# Side-chain changes in an antibody Fv against HicA toxin

The target is the HicA toxin of a Clostridia toxin-antitoxin system.

Target sequence: MGYTFTWDDIEKICRKLGMKKQGKTAVWKGVGPDGIKRTCVIHAKHKGNIGSGLAQKIATRELGFSSVEEMYNFLKAI

Starting Fv, with each chain numbered sequentially: VH: QVQLQQSGAELVKPGASVKLSCKASGYTLTTPPFYWVKQRPGQGLEWIGEIRRRDGTKNFNEKFKSKATLTVDKSSSTAYMQLSSLTSEDSAVYYCTRFASFEYWGQGTLVTVSA VL: DIQMTQSPASLSVSVGETVTITCRASENIDDFLAWYQQKQGKSPQLLVYADDILADGVPSRFSGSGSGTQYSLKINSLQSEDFGSYYCQHFERTPRTFGGGTKLEIK

Structure prediction before any mutation:
């Protein structure tokens, strides 16, 4: 099942989670929904949809959602 | 509507145990840990511990590690805290909340330990 | 464990005044700090998350600031509904300890 995201979407998610951009870098830090400290790299200048494999990695490994679907539902509730 | 509904007030005798519940509803996220906070009358807030629903991982304030037992029922989205060997020091209001949803706290459960 | 030292313990002020409450952490907490308001008989309510992010619905007269080990909550132009107790909490690691609290009383 395809859930699609742009880098703008990932930035919105990180802002809603209370994560902060680290200076001039592409790095964002905060605490994920699982209560664990998280780091996410956002490539804000790249356009288009993020590949499904990368979206899965962002959702579960970088941000700490239980699934890409949970991340999508979180985005849509913003 | 997001809610954390806690079980009702308890009046118990020293040496007994009590099991408090906290049921989550209306959340878009299921991942956030449940965590518990103690507040004695006229006193501040004390963090007791947390339990992550996904894998059952627990973290405690060392002060409460032998006092509190945390469990979670995934199917009902309900977290439980059992307090054992009760003394008058355990008389307090106990709150539950969820880590990523600090905006929503349970209403609190009053536990009164009286001989 | 990280200890949170909150000051003052209590404060008596008039409506319209500006109040600053401080928390000092025993170690760097990298802005992983929240502020709560608790009115008598009620559950705590989030005011500020991650040092300086206002929770939804919190009036702009509240602001958080700080870094490292030193953090502050500022209330500009105090309103009568602002009296109550205020707590900081770090969430840098577990245990996620609270400060001792500040009781804000209206003079």
């Amino acid at each position: 099942m395809g859930y699609t995201f742009t880098w703008d979407d990932i930035e919105k998610i990180c802002r809603k989670l209370g994560m902060k951009k680290q200076g001039k870098t592409a790095v964002w830090k905060g605490v994920g929904p699982d209560g664990i400290k998280r780091t996410c790299v956002i490539h804000a200048k790249h356009k288009g949809n993020i590949g499904s494999g990368l979206a899965q990695k962002i959702a579960t490994r970088e941000l700490g959602f239980s699934s890409v679907e949970e991340m999508y539902n979180f985005l849509k509730a913003i | 509507q997001v809610q954390l509904q806690q079980s009702g007030a308890e009046l118990v005798k020293p040496g007994a145990s009590v099991k408090l519940s906290c049921k989550a509803s209306g959340y878009t996220l299921t991942t956030p840990p449940f965590y518990w906070v103690k507040q004695r009358p006229g006193q501040g807030l004390e963090w007791i511990g947390e339990i992550r629903r996904r894998d059952g991982t627990k973290n405690f304030n060392e002060k409460f590690k032998s006092k509190a037992t945390l469990t979670v029922d995934k199917s009902s989205s309900t977290a439980y805290m059992q307090l054992s060997s009760l003394t008058s020091e355990d008389s307090a209001v106990y709150y539950c909340t969820r880590f990523a949803s600090f905006e929503y706290w349970g209403q609190g459960t009053l536990v009164t330990v009286s001989a | 464990d990280i200890q949170m030292t909150q000051s003052p313990a209590s404060l008596s002020v008039s409506v319209g005044e500006t109040v600053t409450i401080t928390c000092r952490a025993s170690e760097n907490i990298d802005d992983f700090l929240a502020w709560y308001q608790q009115k008598q008989g009620k559950s705590p309510q989030l005011l500020v998350y991650a040092d300086d992010i206002l929770a939804d619905g919190v009036p702009s007269r509240f602001s958080g600031s700080g870094s490292g080990t030193q953090y502050s909550l500022k209330i500009n132009s105090l309103q009568s509904e602002d009296f109550g107790s205020y707590y900081c909490q770090h969430f840098e690691r577990t245990p996620r300890t609270f400060g001792g609290g500040t009781k804000l009383e209206i003079k």

All structures and binding effects here are computed predictions, not measurements.

## The VL face and CDR-H1

The first variant changes VL Phe32 to Thr and VL Tyr49 to Glu, and predicted affinity decreases sharply. In the starting design, these rings lie against the target, Phe32 on Gly30, Val31 and Lys37, and Tyr49 on Gly18. Glycine leaves backbone exposed for a flat ring to cover, which a small or charged side chain may do poorly. The variant cannot be placed reliably, so its contacts are unknown. The starting design remains the template.

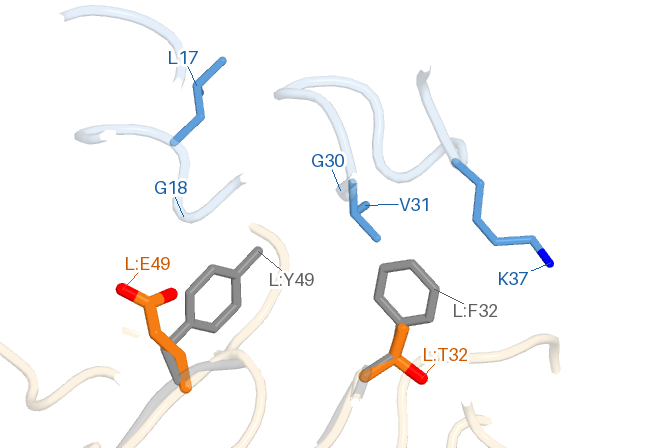
VL Tyr49 to Glu and Phe32 to Thr are overlaid on the earlier pose, with old side chains gray, new ones orange, and target Leu17, Gly18, Gly30, Val31 and Lys37 blue. Each close-up shows one of several predicted models, with close polar atoms joined by dashes; the text follows the consensus of the predictions, so the two can differ.

Changing VL Asp52 to Glu, VL Phe91 to Thr and VL Arg96 to Thr gives a variant that underperforms in silico. Glu52 keeps the salt bridge to target Lys20, but Thr91 only grazes target Val31, and Thr96 loses the hydrogen bond to the backbone of target Gly35. The shortened CDR-L3 side chains are plausible causes, though VL Asp31 also loses its bridge to target Lys20.

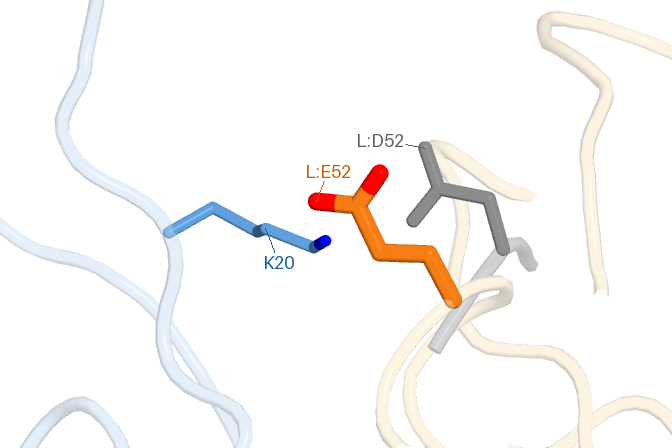
VL Asp52 to Glu is shown beside target Lys20.

With VH Pro32 to Leu and VL Asp52 to Leu, predicted affinity decreases greatly. Leu32 rests more fully on target Pro33, but neighbouring VH Thr31 loses its hydrogen bonds to target Ser66. Leu52 has no charge to pair with target Lys20. The added nonpolar contact seems a poor trade for these polar ones.

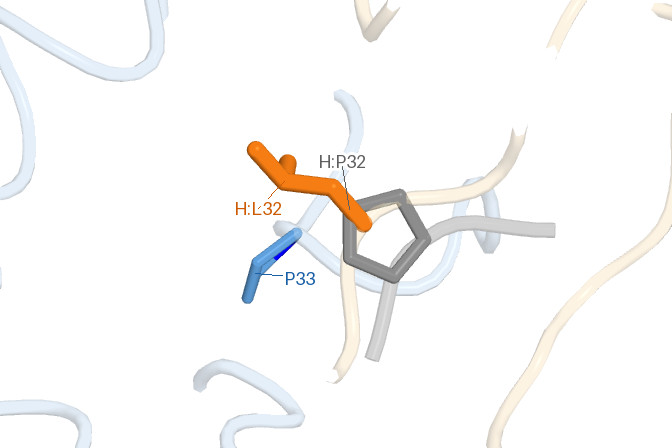
VH Pro32 to Leu is shown beside target Pro33.

VH Thr31 to Ser, alone, outperforms the template in silico. Serine keeps the hydrogen bonds to target Glu70 and adds packing on target Phe65. Hydrogen bonding to target Ser66 passes to VH Thr30, and VH Arg54 reaches the backbone of target Gly64. Dropping the methyl while keeping the hydroxyl may let CDR-H1 settle more closely. This variant becomes the template.

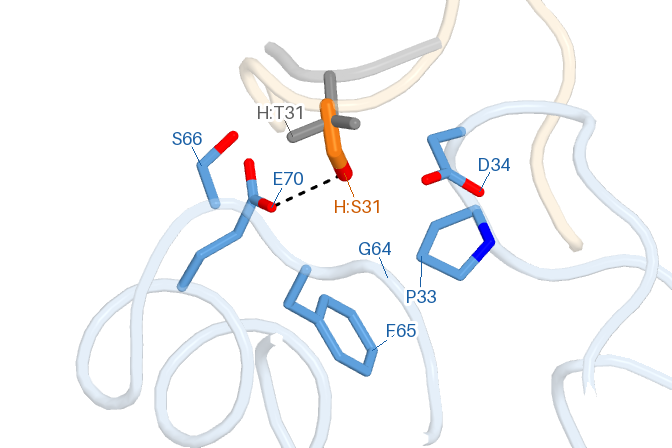
VH Thr31 to Ser appears among target Pro33, Asp34, Gly64, Phe65, Ser66 and Glu70.

VH Pro32 to Ser leaves predicted affinity about level. Either side chain only brushes target Pro33 and Asp34, and the lost packing of VH Ser31 on target Pro33 has no evident cost. The change is not kept.

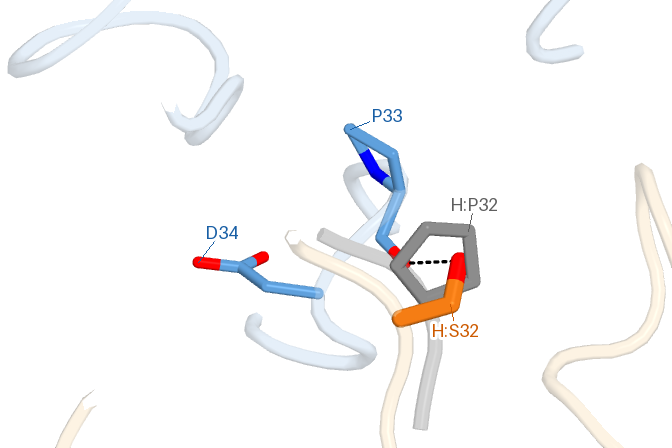
VH Pro32 to Ser is drawn with target Pro33 and Asp34.

VH Pro33 to Asn also roughly matches the template in silico. Asparagine retains the packing on target Asp34 and adds hydrogen bonds to the target backbone at Pro33 and Asp34, while VH Arg54 lets go of target Gly64. New hydrogen bonds often just replace bonds to water, which may explain the tie. Proline stays.

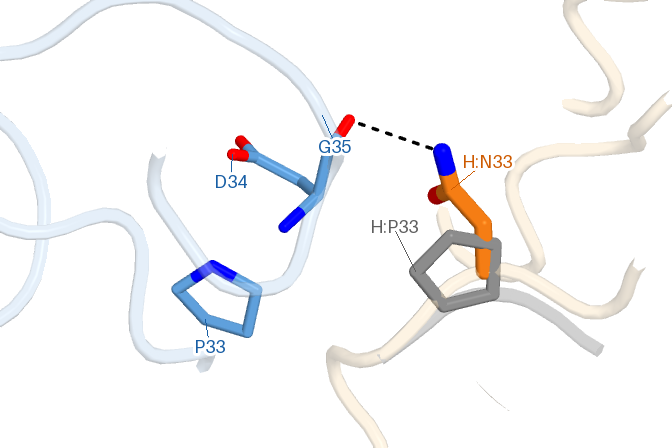
VH Pro33 to Asn is drawn with target Pro33, Asp34 and Gly35.

## Around target Val31, Lys37 and Lys20

A variant combining VH Arg54 to Lys, VL Phe32 to Tyr and VL Glu92 to Tyr underperforms in silico. Tyr32 covers the same patch as phenylalanine, and Tyr92 exchanges a salt bridge with target Lys37 for packing and a backbone hydrogen bond. In CDR-H2, Lys54 loses arginine's hold on target Asp34 and Gly64. That looks the likeliest cause, as lysine keeps the charge but lacks the broad guanidinium group that pairs well with a carboxylate.

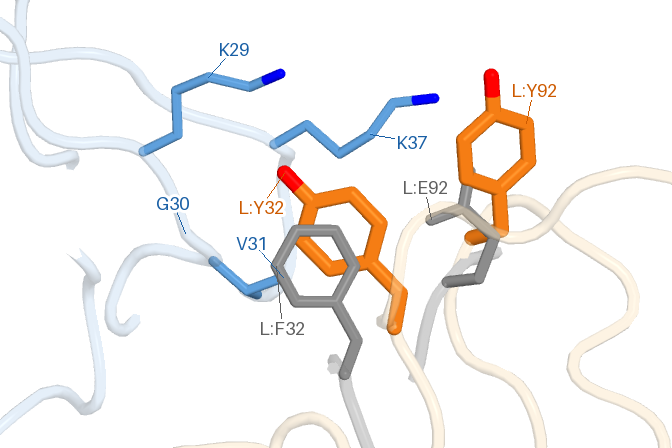
VL Phe32 to Tyr and Glu92 to Tyr appear with target Lys29, Gly30, Val31 and Lys37.

When VL Asp31 goes to Ser, VL Tyr49 to Gln and VL Arg96 to Tyr, predicted affinity decreases. Ser31 gains a hydrogen bond to target Lys20, but those from Tyr49 and Arg96 to the target backbone, at Lys16 and Gly35 respectively, disappear. CDR-H1 also loses contacts. The backbone bonds may matter more than the gain, although no change is isolated.

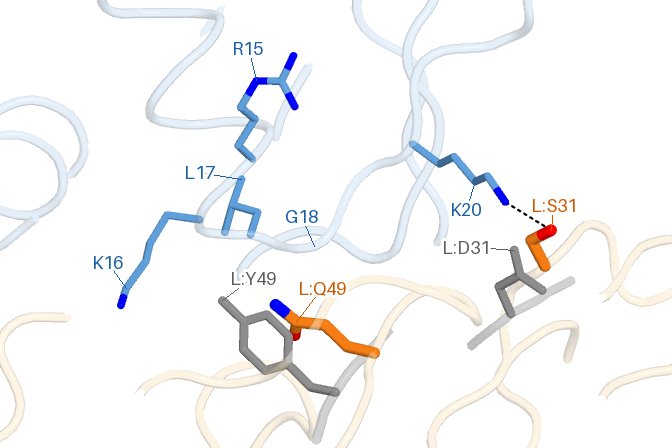
VL Tyr49 to Gln and Asp31 to Ser appear with target Lys16, Gly18 and Lys20.

Pairing VL Phe32 to Tyr with VL Phe91 to Tyr increases predicted affinity. Tyr32 still covers target Gly30, Val31 and Lys37, while Tyr91 sits against Val31, which the template's Phe91 hardly reaches. Closer aromatic packing on this strand may account for the gain. Both changes enter the template.

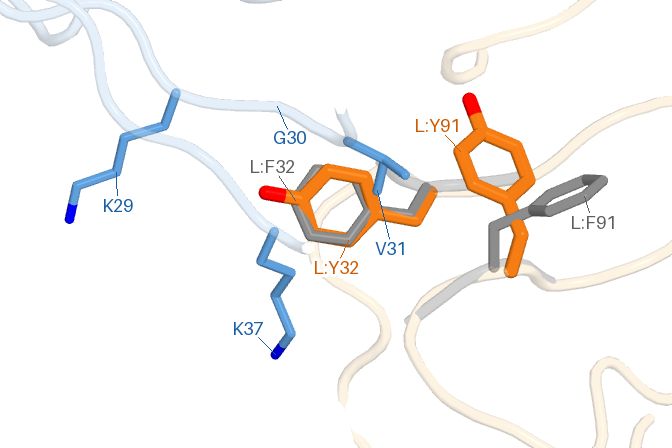
VL Phe32 to Tyr and Phe91 to Tyr are shown with target Lys29, Gly30, Val31 and Lys37.

Together, VH Ala100 to Gln, VL Ile53 to Lys and VL Glu92 to Tyr outperform that template in silico. Gln100 only skims target Leu17, and Lys53 touches target Gly18 less than isoleucine does. Tyr92 again lies along target Lys37, with a backbone hydrogen bond replacing the salt bridge. In CDR-H3, VH Phe102 now meets target Leu17 and Pro33, so some benefit may be indirect. All three changes carry forward, with the credit unresolved.

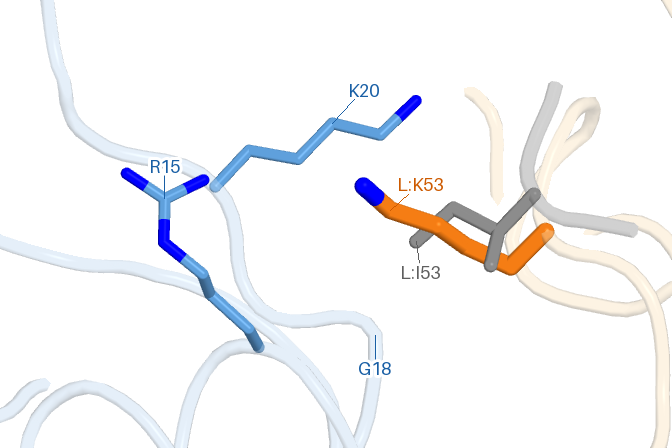
VL Ile53 to Lys is shown with target Arg15, Gly18 and Lys20.

## The VH loops and the VL rim

Changing VH Arg54 to Lys, VH Phe99 to Pro and VH Ser101 to Pro decreases predicted affinity. Lys54 again fails to engage target Asp34, and Pro99 gives up the aromatic contact with target Val31 and Gly35. Pro101 gains packing on target Leu17, apparently too little to compensate.

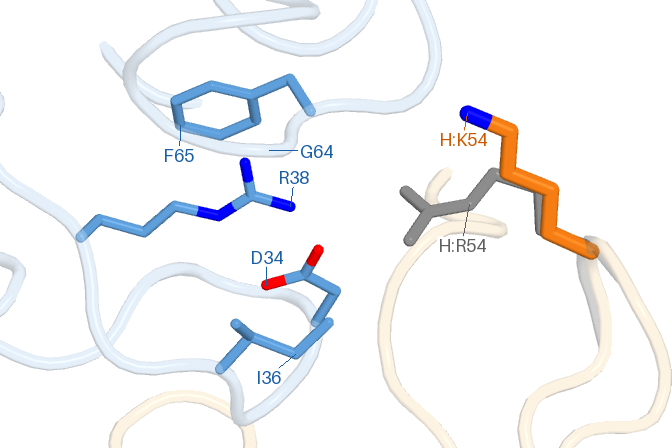
VH Arg54 to Lys is drawn with target Asp34, Ile36, Arg38, Gly64 and Phe65.

VL Asp31 to His with VL Arg93 to Asp makes little difference to predicted affinity. Histidine leans on target Lys20 in place of a salt bridge, and neither residue at VL position 93 holds a lasting contact. This bridge seems dispensable, perhaps because VL Asp52 pairs with the same lysine. The template is unchanged.

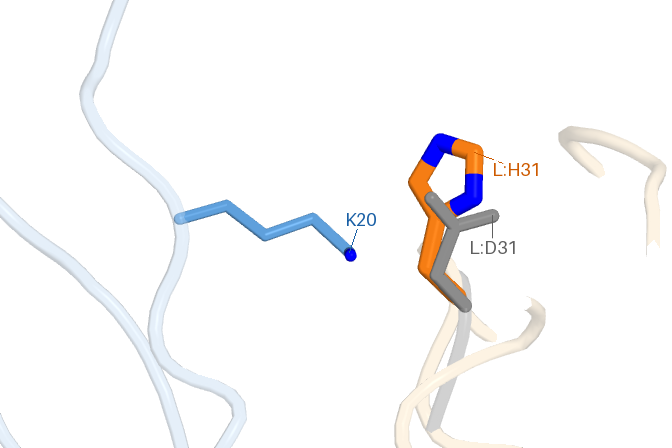
VL Asp31 to His appears beside target Lys20.

VH Pro32 to Ser, now on the updated template, again performs about equally in silico. Like proline, serine makes only glancing contact with target Pro33. VH Phe102 slips off target Leu17 without clear penalty, and the change is set aside.

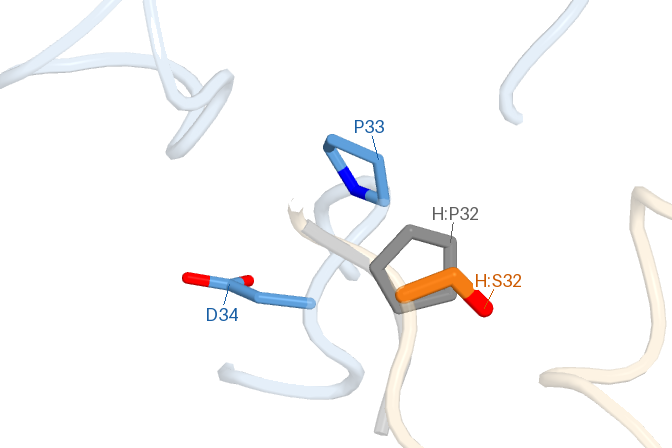
VH Pro32 to Ser appears beside target Pro33 and Asp34.

Combining VH Pro32 to Ser, VH Phe34 to Tyr and VL Arg93 to Asp leaves predicted affinity essentially unchanged. None of these positions engages the target firmly, before or after. Elsewhere, VH Tyr27 gains a hydrogen bond to the backbone of target Phe74, while VH Phe102 and VL Tyr49 lose some packing, shifts that may cancel. The template stands.

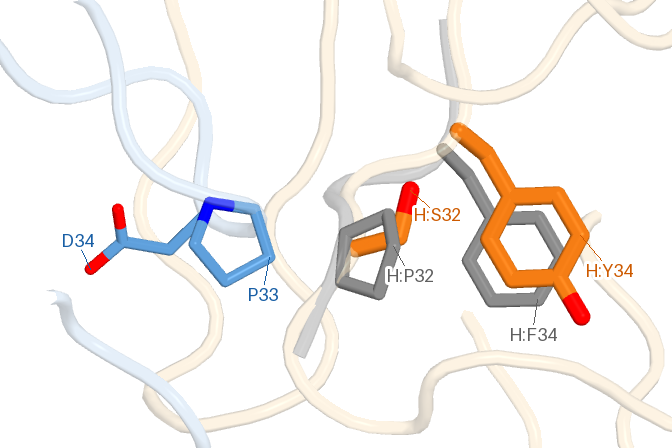
VH Pro32 to Ser and Phe34 to Tyr are shown with target Pro33 and Asp34.

A variant with VH Ser101 to Pro and VL Asp31 to His underperforms by a wide margin in silico. His31 again trades its salt bridge for packing on target Lys20. Pro101 meets target Leu17 as VH Phe102 leaves it, and CDR-H1 loses contacts with target Ser66 and Pro33. Since the histidine is tolerated in an earlier variant, suspicion falls on proline, whose rigid backbone may distort CDR-H3.

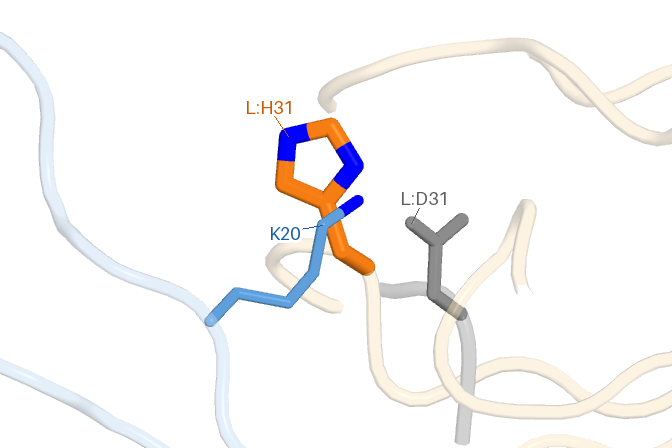
VL Asp31 to His is drawn with target Lys20.

With VH Arg54 to Lys and VH Ser101 to Pro, predicted affinity decreases steeply. Neither new residue holds on to the target. The salt bridge to target Asp34 is gone, and VH Phe99, though unchanged, comes away from target Val31 and Gly35. This fits a weakened CDR-H2 and a disturbed CDR-H3, but their shares cannot be separated.

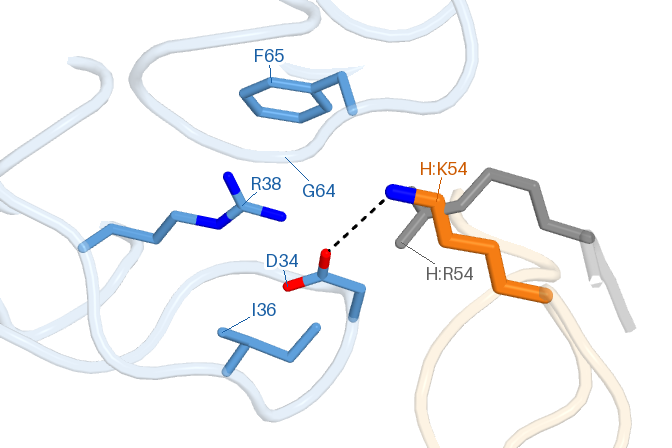
VH Arg54 to Lys appears among target Asp34, Ile36, Arg38, Gly64 and Phe65.

## The whole interface

The best design carries VH Thr31 to Ser and Ala100 to Gln, with VL Phe32 to Tyr, Ile53 to Lys, Phe91 to Tyr and Glu92 to Tyr. It far outperforms the start in silico, and its interface is modelled with confidence.

Final Fv: VH: QVQLQQSGAELVKPGASVKLSCKASGYTLTSPPFYWVKQRPGQGLEWIGEIRRRDGTKNFNEKFKSKATLTVDKSSSTAYMQLSSLTSEDSAVYYCTRFQSFEYWGQGTLVTVSA VL: DIQMTQSPASLSVSVGETVTITCRASENIDDYLAWYQQKQGKSPQLLVYADDKLADGVPSRFSGSGSGTQYSLKINSLQSEDFGSYYCQHYYRTPRTFGGGTKLEIK

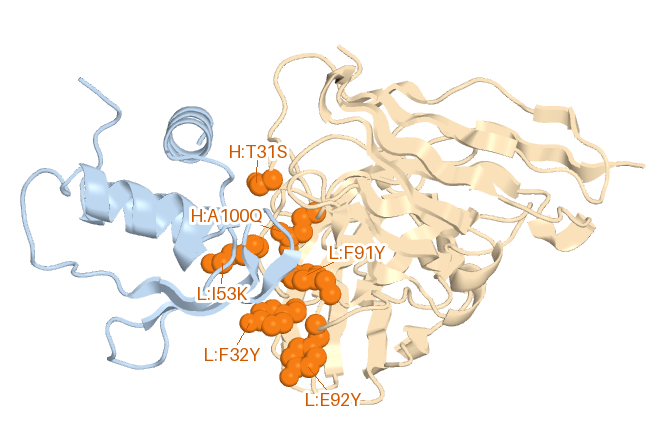
The final complex shows the target in pale blue and the binder in pale orange, with side chains that differ from the start as orange spheres.

The predictions favor aromatic cover over the target's Gly30, Val31, Gly35 and Lys37, supplied by VL Tyr32, Tyr91 and Tyr92 and VH Phe99. VL Tyr49 likewise covers target Gly18, and VH Phe102 meets target Leu17, Pro33 and Phe74. Near target Ser66 and Glu70, they favor small hydroxyl residues, with threonine retained at VH position 30 and serine preferred at 31.

The favored design also keeps VH Arg54 against target Asp34, VL Arg96 at the backbone of target Gly35, and VL Asp52 and Asp56 opposite target Lys20 and Lys16. VH Ser32, VH Asn33 and VL Asp93 appear tolerated without benefit.

The predictions argue against lysine at VH position 54, proline at VH 99 or 101, removing the VL rings, and losing the charge at VL 52 or 96. Each of these warnings rests on combined changes, so it is less certain than the preference for VH Ser31.